# Shaping a minibinder against UPF0102 protein EYP82_06260

The target, UPF0102 protein EYP82_06260 from Aquificota: MNKRKIGIQKENLAVNYLKNKGYKIIKQNFYTKYGEIDIIAKNKDTLVFIEVRSKSYNKFGTPEETINKTKQRKIINTAKIFLKNYNLDFEEIRFDVIAIFEENINHIENAFHLE

The starting minibinder, 89 residues long: SLRERLKAEARELFRKFRAKMPELFGDLTEEEADQQVEDAFDDDDAYERFRGMLEDTIEIAARQDPELAAVLRRDFDAIMALIDAAAEQ

Backbone model:
Amino acid sequence: MNKRKIGIQKENLAVNYLKNKGYKIIKQNFYTKYGEIDIIAKNKDTLVFIEVRSKSYNKFGTPEETINKTKQRKIINTAKIFLKNYNLDFEEIRFDVIAIFEENINHIENAFHLE
Amino acid sequence: SLRERLKAEARELFRKFRAKMPELFGDLTEEEADQQVEDAFDDDDAYERFRGMLEDTIEIAARQDPELAAVLRRDFDAIMALIDAAAEQ
């Protein structure tokens, strides 16, 4: 199975979802030496950094919607480079997760914080 | 082998690319950088991330110094041509 093609399909679903919710898409697939951010979007005065993923389940069949700390650190460091190099007007930032299974979307706002 | 020579050339070109943008790459070790090139030869997802990182670096450079961005673009084109050539083997 080609993970890149599946990832592109999920990102497109997430982008459409966000646009329908009134978000403006700023950048897709921003990459640095630290990692990547799948979607950067703006909702009113909030700049939102979004990780898109498949819904996952632990070995007990229970949904796992958290991002491990190593991945959080990569996303945070990548976001800092974006903020330093892109001059955007905003009042706050937010880190979200969009988890997708087939076409079902679970949007988790404030999935993690800088702290 | 041809593949190993292409990798060595890509690593050297990426070193030159990184040297032109030290504020984005200055704390990346030679071992980490070499590994990113190696991964880009061997894994489609790593390839895409590597390509995207170089393109985003060029975009950042272009906002400050278009001549630098043009030089980086030439490095980028050469690096990606080496990786693409290895995929044809």
């Amino acid at each position: 199975m080609n993970k890149r093609k599946i990832g592109i399909q999920k990102e497109n679903l997430a982008v459409n979802y966000l646009k329908n919710k009134g978000y403006k898409i700023i950048k897709q697939n921003f990459y640095t030496k630290y990692g990547e951010i799948d979607i950067i979007a703006k909702n009113k005065d909030t700049l939102v950094f979004i990780e898109v993923r498949s819904k996952s389940y632990n070995k007990f069949g229970t949904p796992e919607e958290t991002i491990n700390k190593t991945k959080q650190r990569k996303i945070i460091n990548t976001a800092k480079i974006f903020l330093k190099n892109y001059n955007l007007d905003f009042e706050e930032i937010r880190f979200d997760v969009i988890a997708i299974f087939e076409e079902n979307i679970n949007h988790i706002e404030n999935a993690f914080h800088l702290e | 082998s041809l593949r190993e020579r292409l990798k060595a050339e890509a690593r050297e070109l990426f070193r030159k690319f990184r040297a032109k943008m030290p504020e984005l790459f200055g704390d990346l070790t030679e071992e980490e950088a070499d590994q990113q090139v190696e991964d880009a030869f061997d894994d489609d997802d790593a390839y895409e991330r590597f390509r995207g990182m170089l393109e985003d670096t060029i975009e950042i450079a272009a906002r400050q110094d278009p001549e630098l961005a043009a030089v980086l673009r030439r490095d980028f084109d050469a690096i990606m041509a080496l990786i693409d050539a290895a995929a044809e083997q």

The site centres on the target's strands and loops from K27 to E36, flanked by R4, I81 and N85 in helices and Y86 in a loop. The binder's third helix supplies most of the starting contacts: D44 and E48 pair with target R4, R49 and M53 lie against target Y31, D56 and E59 pair with target K27, and I60 and R63 meet target Y86. A binder loop carrying L24, D27 and L28 reaches target K33.

All structures and binding outcomes here come from computational prediction, and none is measured. Each trial makes one or two swaps in the current lead, the best design up to that point.

## Trial 1: G52->W

Frankly, is G52->W bad news for binding? Yes, predicted binding suffers. The glycine in helix 3 only grazes target Y31, and with tryptophan the binder has no reliable placement. A large ring probably lacks room where the helix passes close to the target. The starting design remains the current lead.

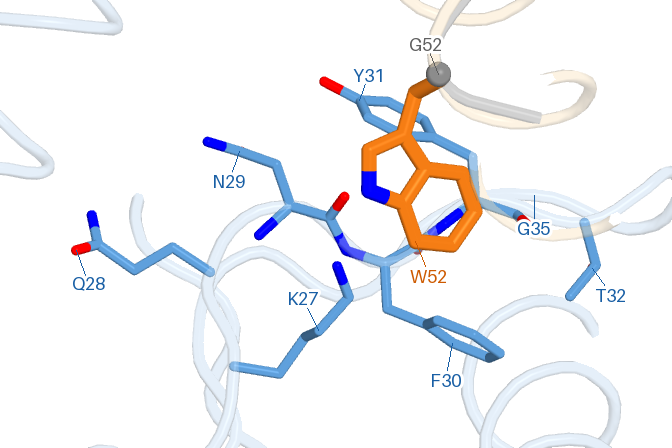
G52->W laid onto the earlier design's pose, with the old residue gray, the new one orange, and target residues including F30, Y31 and T32 blue. The close-ups each come from a single predicted structure, whose polar contacts are dashed; a bond that most other predictions lack is treated as absent in the text.

## Trial 2: Q36->E and D45->L

Is binding better after Q36->E and D45->L, or not? It is predicted to be far worse, so both are dropped. Q36 in helix 2 brushes target K33, and D45 in helix 3 brushes target R4. The variant's position is uncertain. Removing a negative charge near R4 may matter, but such light contacts do not explain so large a loss, and neither swap is tested alone.

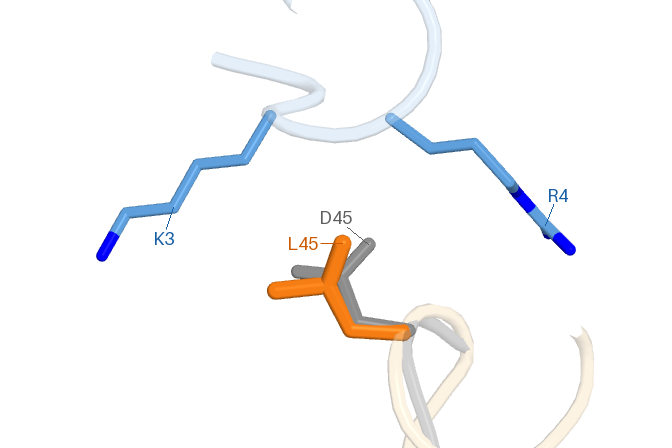
D45->L laid onto the earlier design's pose, with target K3 and R4.

## Trial 3: D56->E

Should the D56->E variant bind worse than the current lead? Yes, it is expected to bind worse and is set aside. D56 in helix 3 forms a salt bridge with target K27, rests against F30 and hydrogen-bonds to the Y31 backbone. Glutamate yields no dependable arrangement. It keeps the charge but adds a carbon, suggesting that reach matters here.

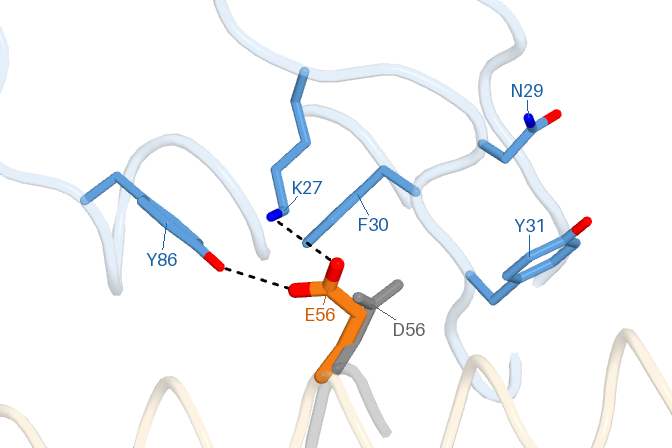
D56->E with target K27, F30 and Y31.

## Trial 4: L24->F

Is L24->F bad news for binding? Yes, modelled binding weakens, so leucine stays. This loop residue makes a backbone hydrogen bond with target K33, whereas the phenylalanine variant cannot be placed with confidence. A backbone bond needs no particular side chain, so the larger ring may instead disturb how the loop sits.

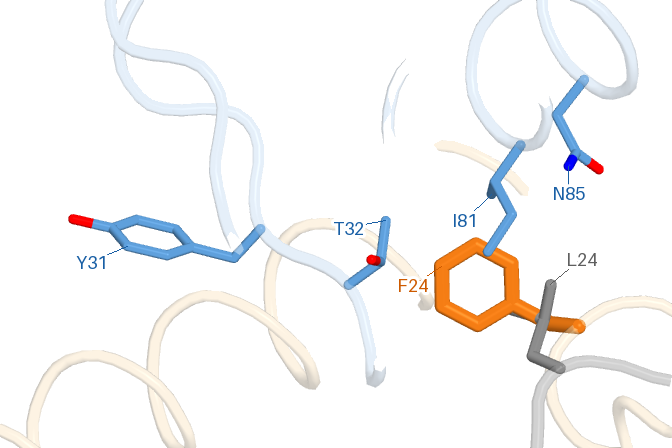
L24->F with target Y31, T32, I81 and N85.

## Trial 5: Q36->F

Is binding better after Q36->F, or not? Better, by prediction. Where glutamine in helix 2 hardly reaches target K33, phenylalanine lies against it, plausibly covering the nonpolar stretch of the lysine side chain. The gain comes even though binder D27 loses its hydrogen bond to target Y34 and binder L28 loses contact with K33. F36 joins the current lead.

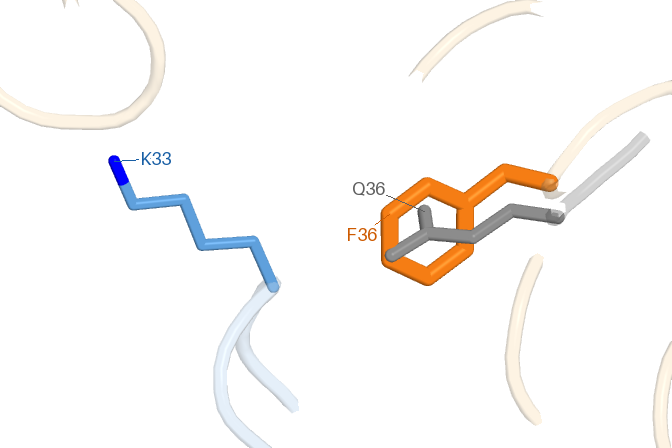
Q36->F with target K33.

## Trial 6: R49->Y

Would the R49->Y variant be expected to bind worse than the current lead? No, it is predicted to bind better. Arginine in helix 3 rests on target Y31 and E36. Tyrosine keeps both contacts, adds G35, and hydrogen-bonds to the target backbone at T32 and G35. A rigid ring tipped with a hydroxyl seems well suited to these strands, offering both a packing surface and a partner for exposed backbone groups. Y49 is carried forward.

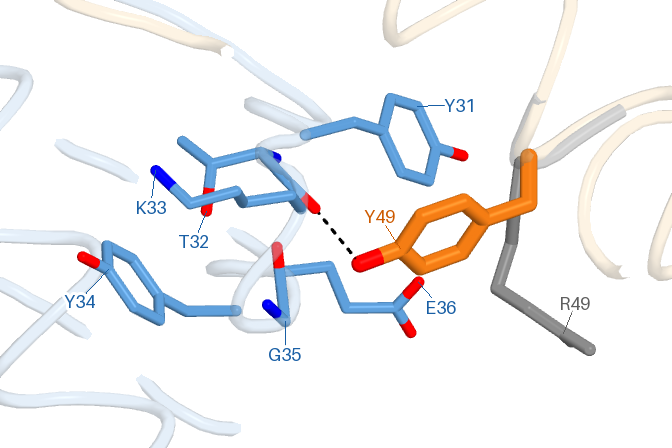
R49->Y with target Y31, T32, G35 and E36.

## Trial 7: F36->Y and E59->K

Are F36->Y and E59->K bad news for binding? Yes, predicted binding suffers badly, and neither is kept. Beforehand, F36 leans on target K33, while E59 in helix 3 forms a salt bridge with target K27 and both touches and hydrogen-bonds to Y86. Afterwards, no trustworthy pose emerges. Repulsion between the new lysine and K27 is a plausible cause, though the added hydroxyl at position 36 could contribute.

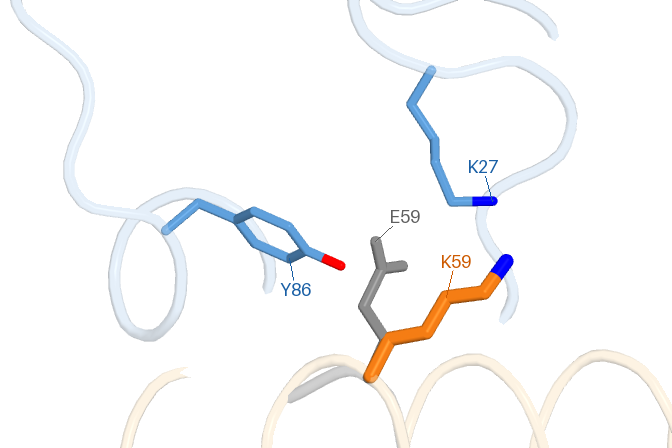
E59->K with target K27 and Y86.

## Trial 8: M53->Q

Does binding improve after M53->Q, or not? It does not: computed binding is far worse. Methionine in helix 3 nestles against target T32 and K33, while glutamine leaves the binder's placement unresolved. The two are similar in length, so the likely trouble is a polar amide in a spot that favors a nonpolar chain. M53 stays.

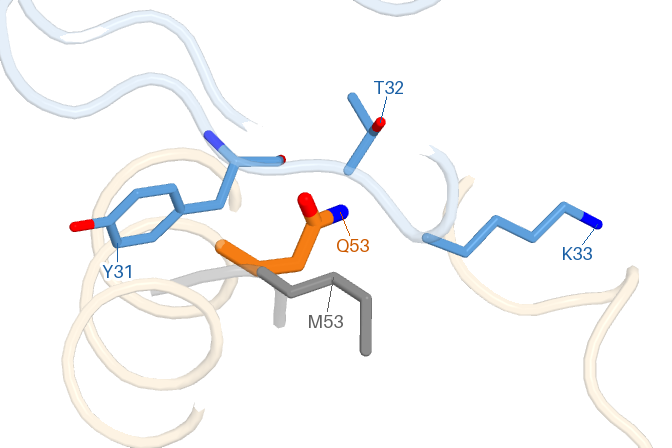
M53->Q with target Y31, T32 and K33.

## Trial 9: D56->L and I60->T

Should a variant with D56->L and I60->T bind worse than the current lead? Yes, far worse in the prediction, and it is discarded. In helix 3, D56 engages target K27, F30 and Y31, and I60 fits against target F30, N85 and Y86. The variant has no convincing docked position. Leucine cannot make aspartate's polar bonds, and threonine offers less nonpolar surface than isoleucine, so either or both could be responsible.

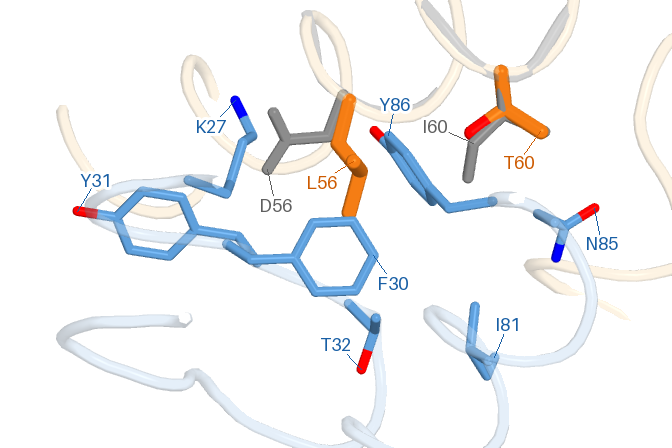
D56->L and I60->T laid onto the earlier design's pose, with target K27, F30, Y31, N85 and Y86.

## Trial 10: M53->V

Honestly, is M53->V bad news for binding? Yes, modelled binding falls sharply, so methionine is retained. Valine touches target Y31 and T32 in place of T32 and K33. Binder F36 also loses K33, while binder Y49 gains a hydrogen bond to the K33 backbone and loses target E36. Taken with the glutamine result, this suggests that position 53 needs both length and nonpolar character.

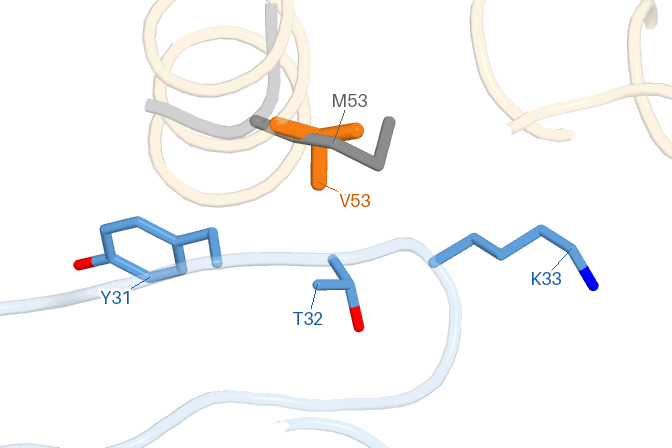
M53->V with target Y31, T32 and K33.

## Trial 11: E59->I

Is binding better after E59->I, or not? It is predicted to be worse. Glutamate's salt bridge to target K27 and hydrogen bond to Y86 give way to glancing contacts, and binder I60 no longer rests on Y86. Isoleucine cannot supply those polar bonds, which may also help seat this end of helix 3. E59 stays.

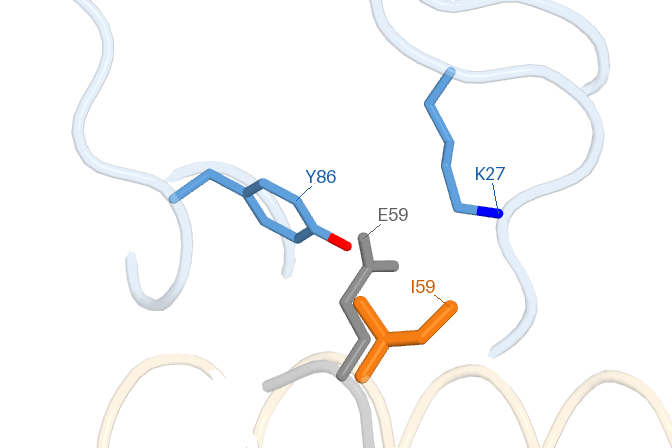
E59->I with target K27 and Y86.

## Trial 12: D42->E and E48->H

Should the variant carrying D42->E and E48->H bind worse than the current lead? No, it is expected to bind better, and both swaps are kept. Position 42 in helix 2 has no lasting target contact before or after. In helix 3, histidine still lies against target R4 but lacks glutamate's salt bridge, and binder Y49 loses contact with target E36. These contacts do not explain the gain, and neither swap can claim it alone.

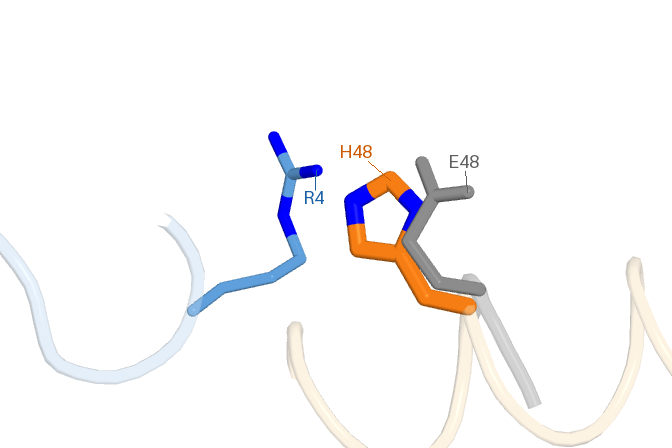
E48->H with target R4.

## Trial 13: Y49->K and E59->A

Are Y49->K and E59->A bad news for binding? Yes, computed binding declines, and the current lead stands. Lysine keeps contact with target Y31 and forms a salt bridge with E36, but gives up tyrosine's hydrogen bonds to the T32 and G35 backbone. Alanine loses target K27 and only skims Y86. The new charge pair apparently cannot cover these losses, though each swap's share is unknown.

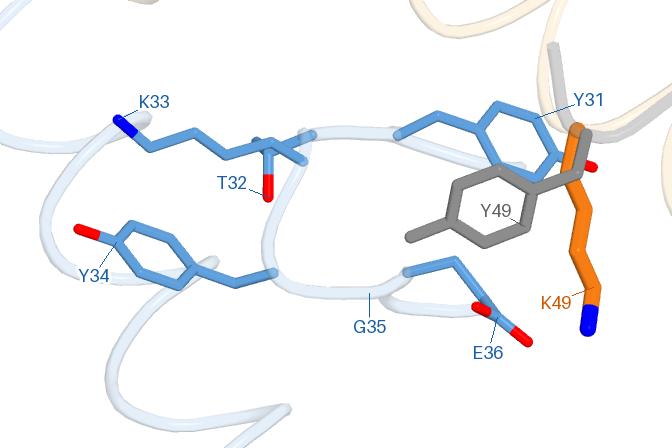
Y49->K with target Y31, T32, G35 and E36.

## Trial 14: D65->S

Is binding better after D65->S, or not? Not better: the prediction is about the same. Neither residue at this loop position holds a target contact, which probably explains the indifference. Binder L28 regains contact with target K33 without clear benefit, and the swap is not adopted.

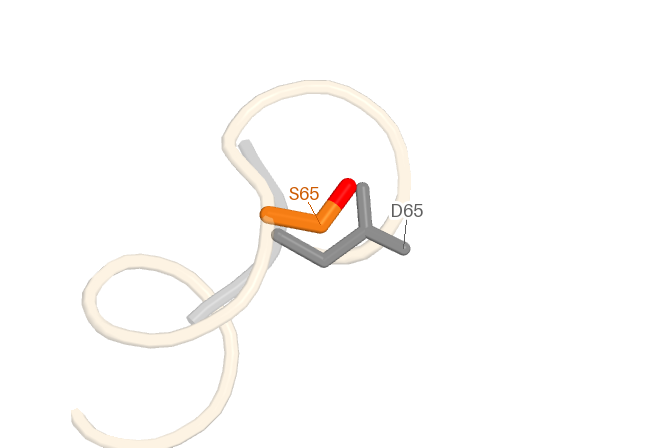
D65->S, with no target residue close enough to be drawn.

## Trial 15: L6->F

Would the L6->F variant be expected to bind worse than the current lead? No, its predicted binding is about the same. Position 6 in helix 1 makes no steady contact with the target as either leucine or phenylalanine. One nonpolar side chain seems able to stand in for the other, and L6 stays.

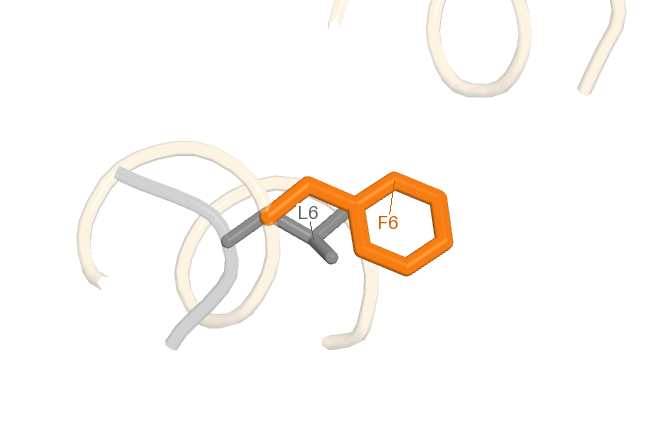
L6->F, with no target residue near enough to show.

## Trial 16: E88->D

Is E88->D bad news for binding? No, the prediction is roughly neutral. The swap shortens a side chain in helix 4 while keeping its charge, and neither version engages the target, so there is presumably little to disturb. The current lead is unchanged.

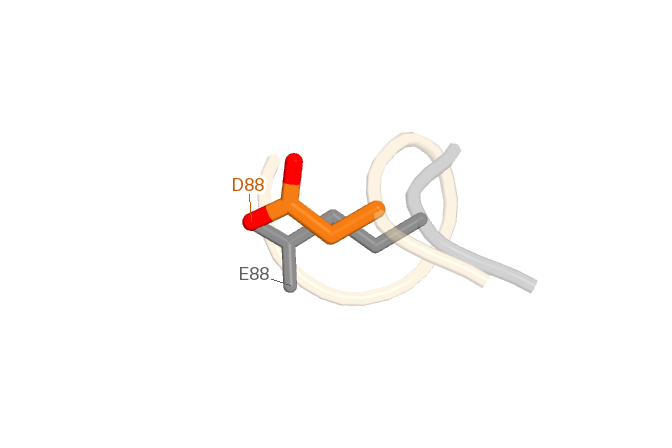
E88->D, with no target residue within drawing range.

## Trial 17: L24->Y and Q64->N

Is binding better after L24->Y and Q64->N, or not? It is modelled as far worse, and both are dropped. Tyrosine preserves the loop's backbone hydrogen bond with target K33 and adds contact with I81, while binder D27 regains its hydrogen bond to target Y34. In helix 3, asparagine loses glutamine's faint touch on target N85. These changes do not account for the drop. The earlier phenylalanine result hints that rings suit position 24 poorly, but Q64->N cannot be ruled out.

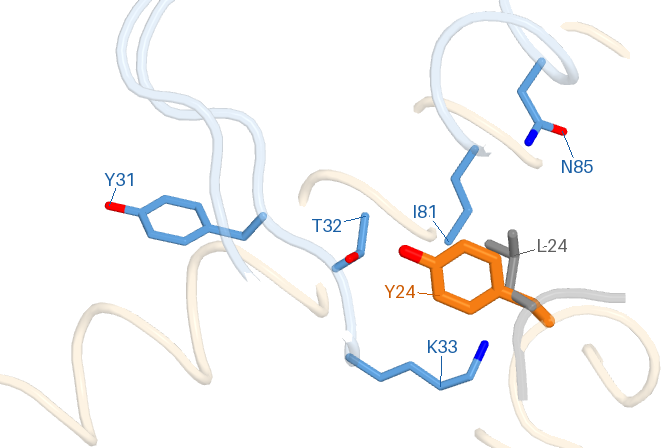
L24->Y with target K33, I81 and N85.

## The overall best design

The best design carries Q36->F, D42->E, E48->H and R49->Y. It is predicted to bind far better than the start, with a confidently modelled interface.

Its sequence: SLRERLKAEARELFRKFRAKMPELFGDLTEEEADQFVEDAFEDDDAYHYFRGMLEDTIEIAARQDPELAAVLRRDFDAIMALIDAAAEQ

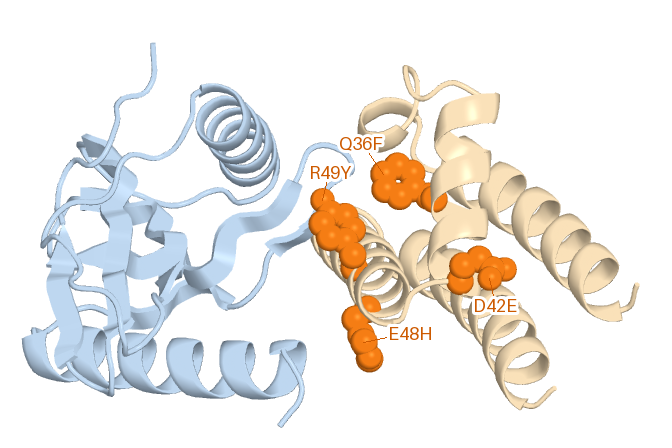
The whole final complex, with the target pale blue, the binder pale orange and the side chains that differ from the start as orange spheres.

## What this target wants from a binder

The predictions favor a helix laid across the target's K27 to E36 stretch. On the binder, that means tyrosine at 49 to bond with the target backbone, and a long, nonpolar methionine at 53 against target T32 and K33. They also favor two acids facing target K27: a short aspartate at 56 and a glutamate at 59 that reaches target Y86 as well. Binder I60 and R63 add packing around Y86, though neither is tested alone.

Around that core, the favored design meets target K33 with phenylalanine at 36, a salt bridge from D27 and a backbone bond from L24. Histidine at 48 rests against target R4, but its benefit is seen only together with E42.

The predictions argue against great bulk at binder position 52, aromatic rings at 24, polar or short branched residues at 53, a longer acid at 56, and loss of the acid at 59. The single swaps away from the interface, at 6, 65 and 88, change little. An added contact or salt bridge does not by itself ensure better predicted binding.